Side-chain replacements in a minibinder against a Wphvirus DNA binding protein

The target is a DNA binding protein from Wphvirus, or possibly one domain of it: MIRAEAAKEITIESRLDEKNINLCDVDSHLEYLIKNAAENGKNELKITQDQMKNCEGLFNCCHDRILRNVLRERYESMGYQVRFNRDNRYKLSDLILNWG

The starting design is an 89-residue minibinder: QSLIDMNVIYYKNRPRRIMRNFKVLYPNASKKVIKRVRKQKKKLNKKIKKVIKKVKNPKASEKKKWARLRKAFKKTQRFRKIAKAIFSQ

Predicted complex (target, then binder):
Amino acid sequence: MIRAEAAKEITIESRLDEKNINLCDVDSHLEYLIKNAAENGKNELKITQDQMKNCEGLFNCCHDRILRNVLRERYESMGYQVRFNRDNRYKLSDLILNWG
Amino acid sequence: QSLIDMNVIYYKNRPRRIMRNFKVLYPNASKKVIKRVRKQKKKLNKKIKKVIKKVKNPKASEKKKWARLRKAFKKTQRFRKIAKAIFSQ
């Protein structure tokens, strides 16, 4: 019998493998942006869809419902509030990391 | 600080999680199959230990720490592909 936790882990690993996503690249990219925003006195980082394209792994995570939740869980565990927004007329995603 | 530490924990445990997940996917895998993958996992764990030791070096720059963690990703990803091939035969 397969436990739900194991099924979830298998699903996540399969999607990461299929899309060849390097979570280290995603985390290092976001850390750089977070540090820059904080250095400029901001309490949040807003990343538009165009800006997501600067990191292929980030773009791919944000455009996968299950991997968006992986990002949410990772960054919420670090104390961030995580939101994914879309445009009111277009399917445009913003990723927001808030630490205020 | 915290993102590097989170990745250290992730890659330290990733080989075990990969092995566990494939054993769940292939519950009827032969003892020979399991032994082959476990041997590969032991080799990988030794390499990951060395990588993690270098990441925990307080004199290493953050850039070097991220580069070492990227190596851990590549090594564990290669193991995942090998394990998948062996289990699915």

All structures here are predictions, and each verdict of stronger, weaker or unchanged binding is computed rather than measured.

Step 1 changes the binder's methionine 6 to arginine, valine 24 to isoleucine and lysine 65 to arginine. The modelled interface holds about level, and the starting design remains the parent. Met6, in helix 1, lies against target Arg74 and Met78, whereas Arg6 only grazes target Ser77 and Met78. Ile24 keeps the valine's contacts with target Ile2 and Ile10, and position 65 has no lasting partner either way. Binder Tyr11 and Trp66 each lose an interaction, at no evident net cost.

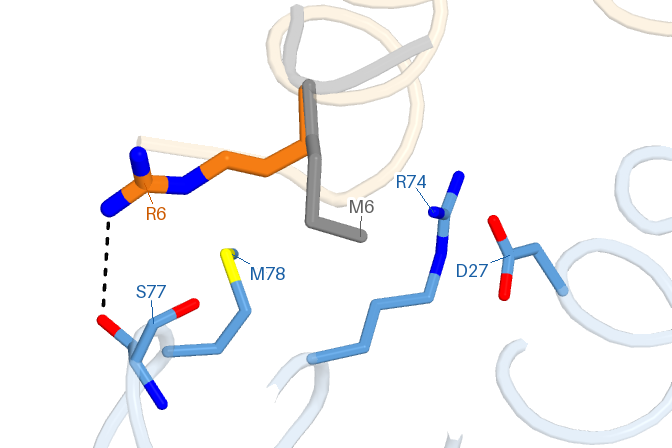
Methionine 6 to arginine, with the old side chain in gray, the new one in orange and target Asp27, Arg74, Ser77 and Met78 in blue. Dashes in these pictures mark polar contacts in a single prediction; a bond that most other predictions lack is treated as absent in the text.

In step 2, asparagine 7 goes to methionine, glutamate 62 to tryptophan and arginine 70 to histidine. The modelled interface deteriorates sharply, and the binder cannot be placed reliably. In the parent, Asn7 hydrogen-bonds to target Asp27, Glu62 forms a salt bridge with target Lys35, and Arg70 engages target Asp25 and Ser28. Removing both charge pairs is a plausible cause, though no single replacement can be blamed.

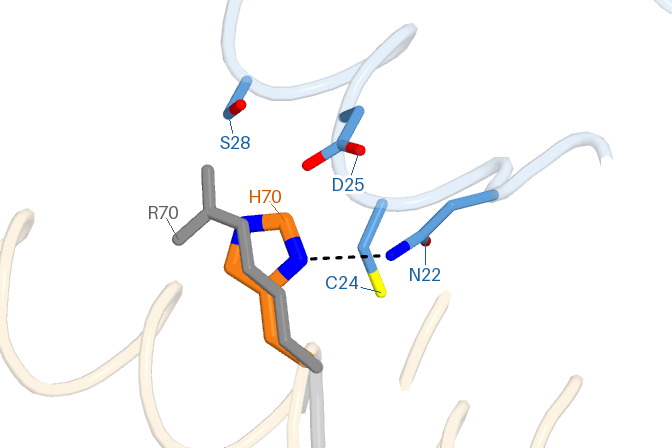
Arginine 70 to histidine, with target Asn22, Cys24, Asp25 and Ser28.

Step 3 makes one replacement, arginine 20 to tyrosine, and the modelled interface deteriorates severely. Arg20 forms a salt bridge from helix 1 to target Glu9, which a neutral ring cannot reproduce. Since this change alone leaves the binding mode uncertain, that charge pair probably helps anchor the helix.

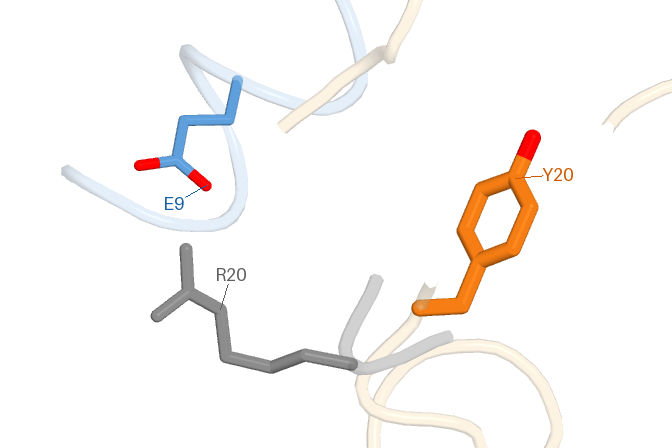
Arginine 20 to tyrosine near target Glu9, with the variant laid onto the parent's pose.

Step 4 takes arginine 14 to asparagine, arginine 20 to asparagine and tryptophan 66 to serine. A large deterioration of the modelled interface follows, with no dependable arrangement of the two chains. The parent's arginines pair with target Glu13 and Glu9, while Trp66 covers target Cys24, Asp27 and Ser28 and hydrogen-bonds to Glu31. Short, neutral side chains presumably supply neither the charge nor the coverage.

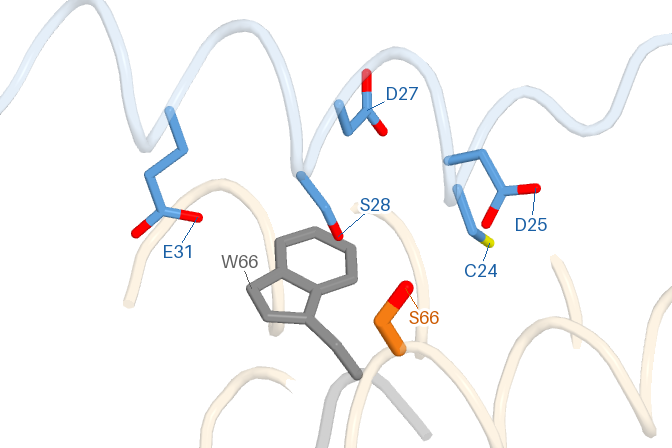
Tryptophan 66 to serine, with target Cys24, Asp25, Asp27, Ser28 and Glu31.

Step 5 combines asparagine 7 to tyrosine, tyrosine 11 to methionine and tryptophan 66 to leucine. The modelled interface again deteriorates greatly. All three original residues meet the target around Cys24 and Asp27, so adding one ring and removing two may spoil the fit there. The variant's placement is too uncertain to show new contacts.

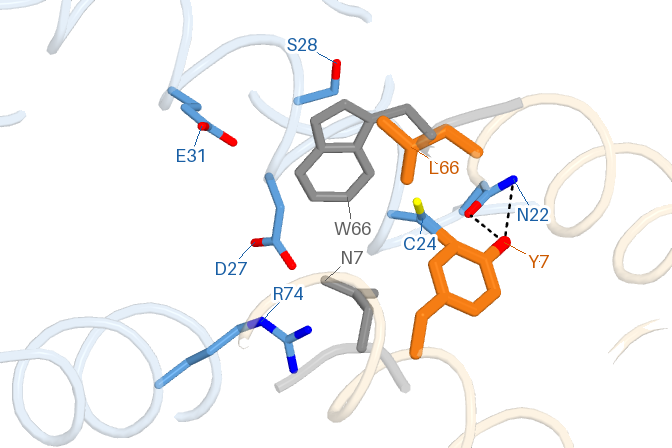
Asparagine 7 to tyrosine and tryptophan 66 to leucine, with target Asn22, Cys24, Asp27, Ser28, Glu31 and Arg74.

Step 6 changes tyrosine 26 to histidine, phenylalanine 73 to histidine and lysine 81 to arginine. The modelled interface improves, and this variant becomes the parent. Phe73, in helix 3, rests on Ile21 and Asn22 of a target loop; His73 keeps only Asn22, whose amide may suit a smaller, more polar ring. Position 81 trades a faint contact with target Asp17 for one with Asn20, and position 26 has no persistent contact. These small shifts do not clearly explain the gain.

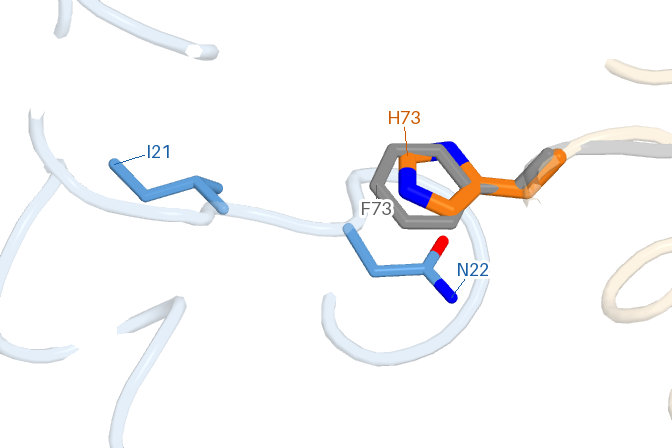
Phenylalanine 73 to histidine, with target Ile21 and Asn22.

With arginine 17 to glycine, leucine 69 to glutamine and histidine 73 to proline in step 7, the modelled interface deteriorates steeply. In the parent, Arg17 brushes target Glu9, Leu69 meets target Cys24 and His73 meets target Asn22; the variant has no trustworthy placement. Glycine and proline both tend to destabilize helices, so the damage may extend to the binder's fold.

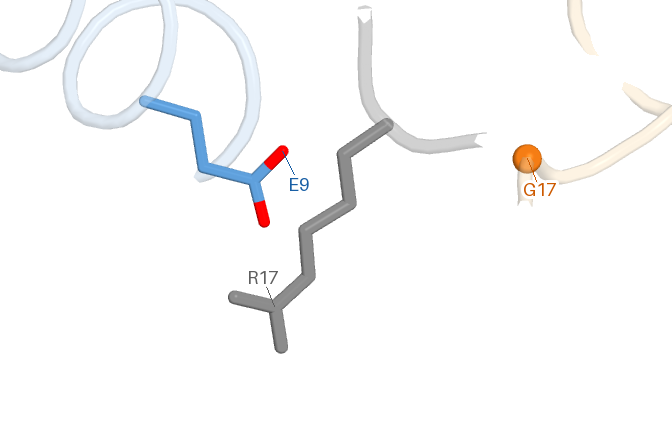
Arginine 17 to glycine near target Glu9, with the variant superimposed on the parent's pose.

Step 8 changes only leucine 69 to proline. The modelled interface deteriorates by a wide margin. Leu69 sits against target Cys24, but Pro69 makes no sustained contact and the binder docks differently. Proline lacks the backbone amide hydrogen that a helix uses, so distortion of helix 3 is a likely reason.

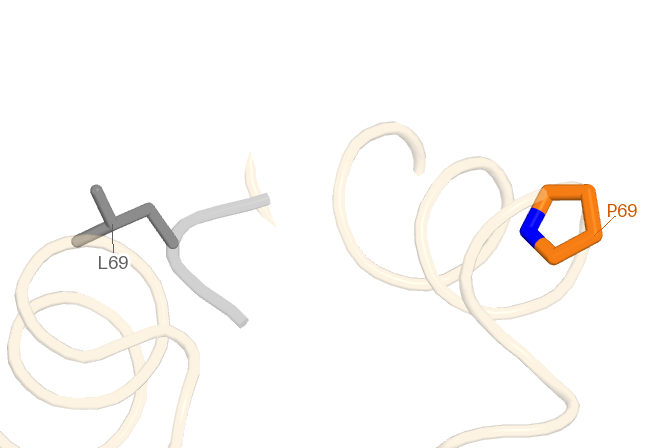
Leucine 69 to proline, with the parent laid onto the new pose and no target residue near enough to draw.

In step 9, glutamine 77 goes to threonine and arginine 80 to tyrosine. The modelled interface improves, and both replacements are carried forward. Gln77's hydrogen bond and Arg80's salt bridge to target Asp17 disappear, and Thr77 hardly reaches that residue. Tyr80, however, lies across target Glu13 and Asp17, while binder Arg81 takes up the salt bridge and hydrogen-bonds to target Asn20. Gaining a ring's coverage while keeping a charge pair may outweigh the losses, which include binder Tyr10's hydrogen bond to target Glu13.

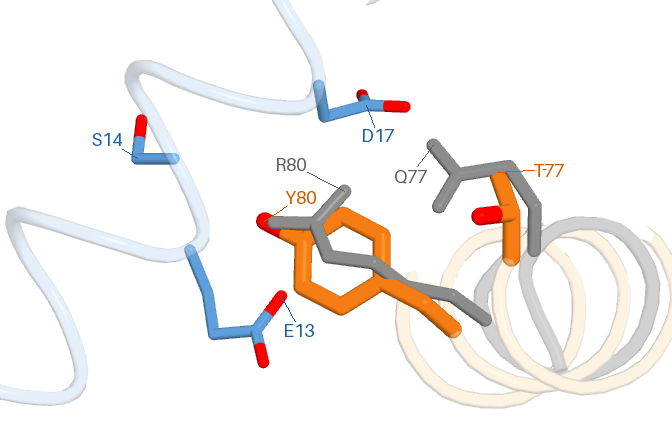
Arginine 80 to tyrosine and glutamine 77 to threonine, with target Glu13, Ser14 and Asp17.

Step 10, lysine 39 to arginine, leaves the modelled interface essentially unchanged, and the parent stays. The position is in helix 2, where neither side chain engages the target steadily, and the positive charge is conserved.

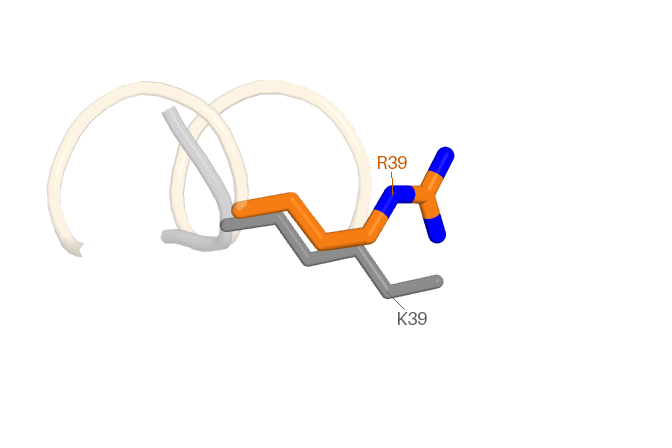
Lysine 39 to arginine, with no target residue close enough to be shown.

Step 11 pairs tyrosine 11 to arginine with leucine 69 to threonine, and the modelled interface deteriorates. Tyr11 presses on target Cys24, which Arg11 only skims. Thr69 moves into closer contact with that cysteine and some packing appears elsewhere, but binder Met6 leaves target Arg74 and Trp66 loses its hydrogen bond to target Glu31. The added contacts apparently do not make up for these losses and the missing ring.

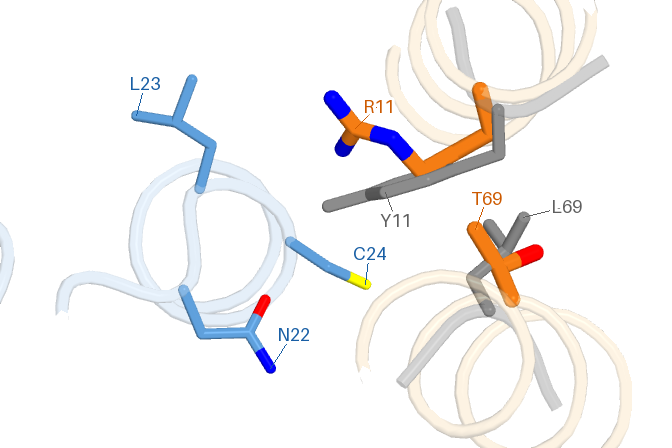
Tyrosine 11 to arginine and leucine 69 to threonine, with target Asn22, Leu23 and Cys24.

Step 12 changes asparagine 21 to tryptophan, valine 33 to threonine and histidine 73 to tyrosine. The modelled interface deteriorates heavily. Trp21 keeps the asparagine's contact with target Ile10 and adds Glu9 and Glu13, while Tyr73 keeps target Asn22 and hydrogen-bonds to the backbone of Ile21. Position 33 has no regular partner on the target. Although binder Trp66 loses its hydrogen bond to target Glu31, the contacts mostly grow and do not account for so large a decline.

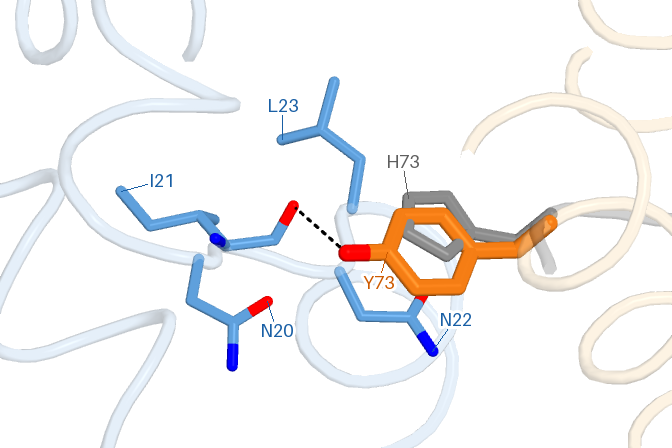
Histidine 73 to tyrosine, with target Asn20, Ile21, Asn22 and Leu23.

Step 13 is a single replacement, asparagine 7 to aspartate. It improves the modelled interface and passes into the parent. Asn7 hydrogen-bonds to target Asp27; Asp7 stays against that residue despite their like charges and forms a salt bridge with target Arg74. The new attraction, gained with almost no change in size, seems to outweigh the repulsion. Binder Tyr10 also settles onto target Leu23, and binder Arg70 onto target Cys24.

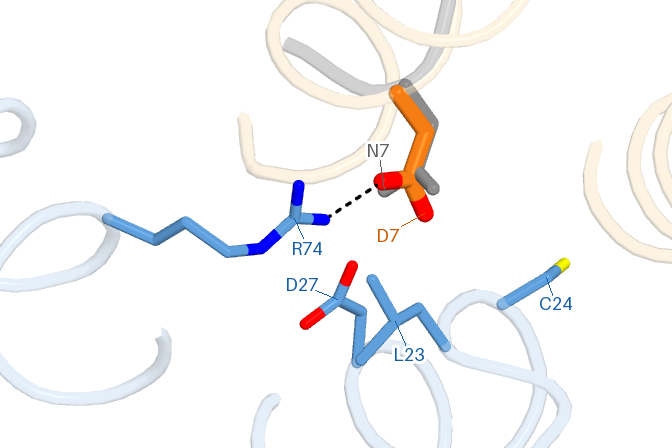
Asparagine 7 to aspartate, with target Leu23, Cys24, Asp27 and Arg74.

Step 14 takes leucine 69 to methionine, arginine 81 to lysine and lysine 84 to arginine. The modelled interface is about as good as before, and none is kept. Lys81 preserves the salt bridge to target Asp17 but not the hydrogen bond to Asn20, Arg84 adds its own bridge to Asp17, and position 69 still only brushes target Cys24. Gains near the binder's N-terminus come with losses at its Trp66 and Arg70, so the effects may cancel.

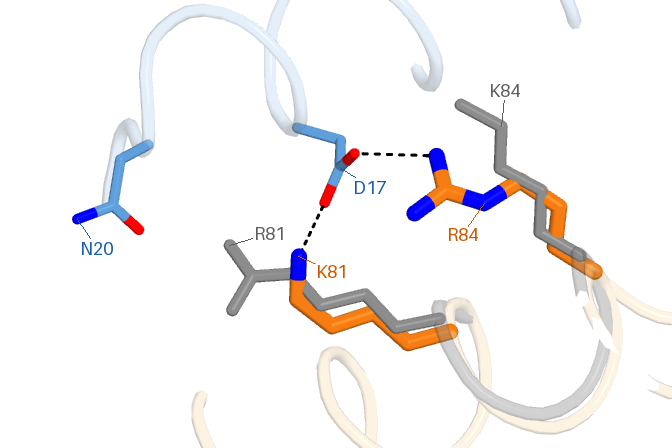
Arginine 81 to lysine and lysine 84 to arginine, with target Asp17 and Asn20.

In step 15, glutamine 1 goes to methionine, leucine 25 to alanine and lysine 74 to asparagine. The result is an improved modelled interface and a new parent. Gln1 has no stable partner, but Met1 lies against target Met78, joined by binder Leu3. Ala25 gives up most of the leucine's contact with target Ile10, binder Arg70 releases target Cys24 and Ser28, and binder position 74 remains unengaged. The hydrophobic cluster at Met78 is a plausible source of the gain, though its effect is not isolated.

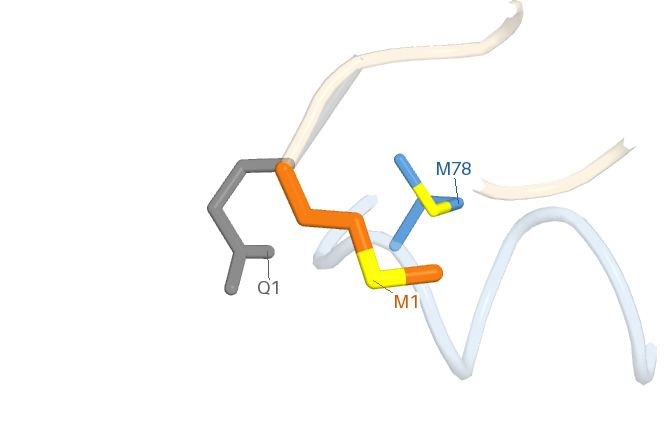
Glutamine 1 to methionine, with target Met78.

Step 16 changes alanine 25 to serine and leucine 69 to methionine. The modelled interface holds steady, and the parent is retained. Ser25 is as marginal to target Ile10 as the alanine is. Met69 meets target Cys24 more fully than leucine does, with no apparent benefit.

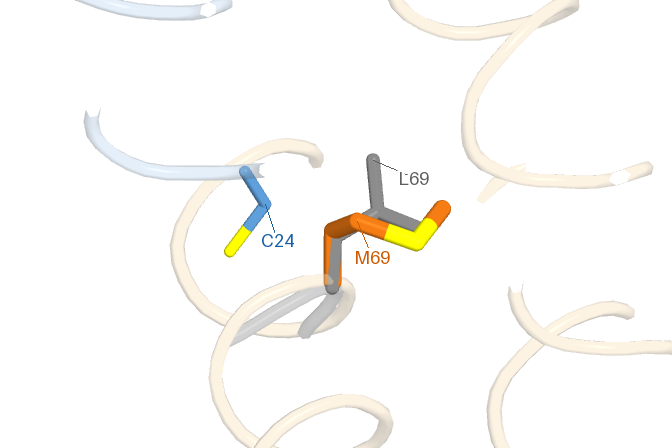
Leucine 69 to methionine, with target Cys24.

Step 17 brings tyrosine 10 to tryptophan and arginine 70 to leucine. Here the modelled interface deteriorates drastically, and no credible binding mode emerges. The parent's Tyr10 rests on target Leu23, and its Arg70 pairs with target Asp25. Leucine cannot make that salt bridge and tryptophan may be too bulky, so either could be responsible.

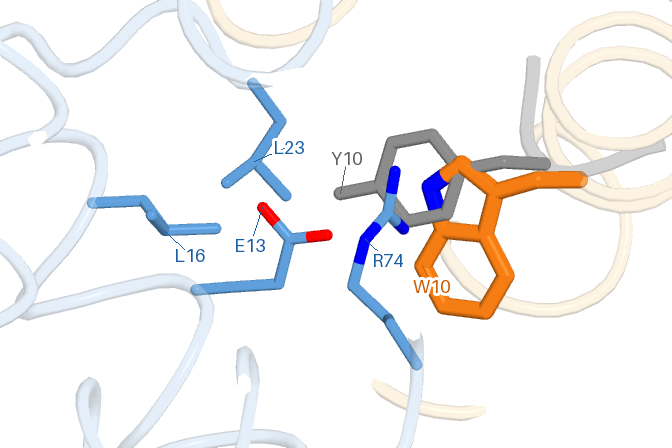
Tyrosine 10 to tryptophan, overlaid on the parent's pose, with target Glu13, Leu16, Leu23 and Arg74.

Step 18 returns histidine 73 to phenylalanine and tyrosine 80 to arginine, and the modelled interface deteriorates sharply. Phe73 regains target Ile21, and Arg80 touches target Glu13 and bridges to Asp17, while binder Arg81 loses its hydrogen bond to target Asn20. The contacts hardly explain the size of the drop, but its direction agrees with steps 6 and 9.

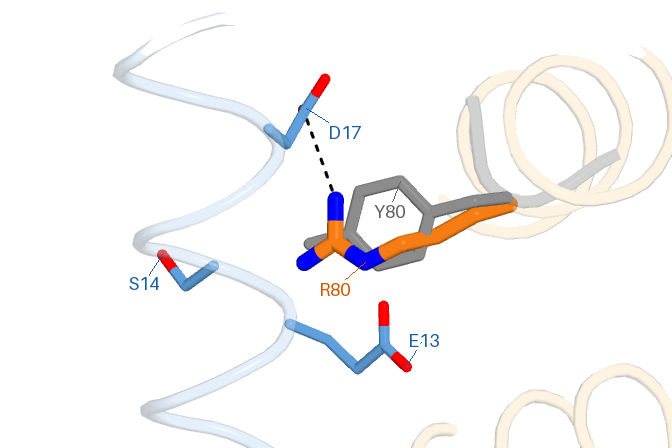
Tyrosine 80 to arginine, with target Glu13, Ser14 and Asp17.

Step 19 changes arginine 17 to leucine, asparagine 21 to glutamine and tyrosine 80 to aspartate. Deterioration of the modelled interface is severe, leaving the binder's position in doubt. In the parent, Arg17 lies along target Glu9, Asn21 against target Ile10, and Tyr80 over target Glu13 and Asp17. Removing a positive charge and adding a negative one opposite this acidic helix is probably unfavorable.

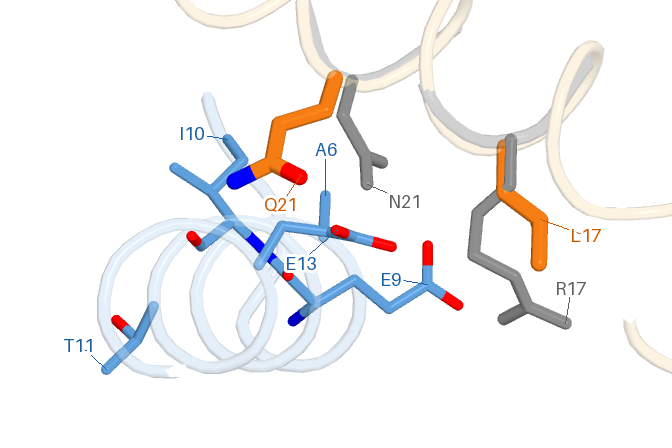
Asparagine 21 to glutamine and arginine 17 to leucine, overlaid on the parent's pose, with target Ala6, Glu9, Ile10, Thr11 and Glu13.

The best design overall is the one from step 15: MSLIDMDVIYYKNRPRRIMRNFKVAHPNASKKVIKRVRKQKKKLNKKIKKVIKKVKNPKASEKKKWARLRKAHNKTTRFYRIAKAIFSQ

It differs from the start by carrying Met1, Asp7, Ala25, His26, His73, Asn74, Thr77, Tyr80 and Arg81. Its modelled interface is greatly improved and is predicted with confidence.

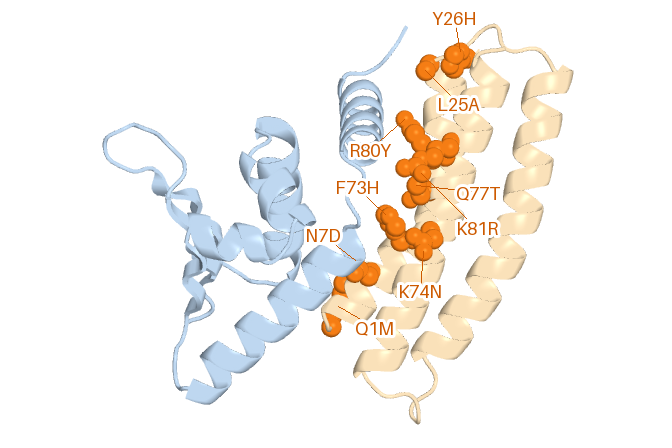
The whole final complex, with the target in pale blue, the binder in pale orange and side chains that differ from the start as orange spheres.

Against this target, the predictions favor a binder whose helices 1 and 3 meet an acidic surface with long, positive side chains: Arg20 for target Glu9, Arg14 for Glu13, Arg81 for Asp17 and Arg70 for Asp25. The evidence is most direct for Arg20. Opposite the target's basic residues they favor acids, with Asp7 facing target Arg74 and, less firmly established, Glu62 facing target Lys35.

Around these charges, the favored design has hydrophobic Met1, Leu3 and Met6 on target Met78, aromatic Tyr10, Tyr11 and Trp66 over the target stretch from Leu23 to Glu31, His73 at target Asn22, and Tyr80 across target Glu13 and Asp17. Much of that evidence comes from combined replacements. Binder positions 25 and 39 tolerate the conservative changes tried, and 69 accepts methionine. The predictions argue against proline in helix 3 and loss of the arginine at 20, and against combinations that remove Arg70, shrink Trp66, enlarge His73 or put an acid at 80. Extra contacts alone are no assurance of stronger predicted binding.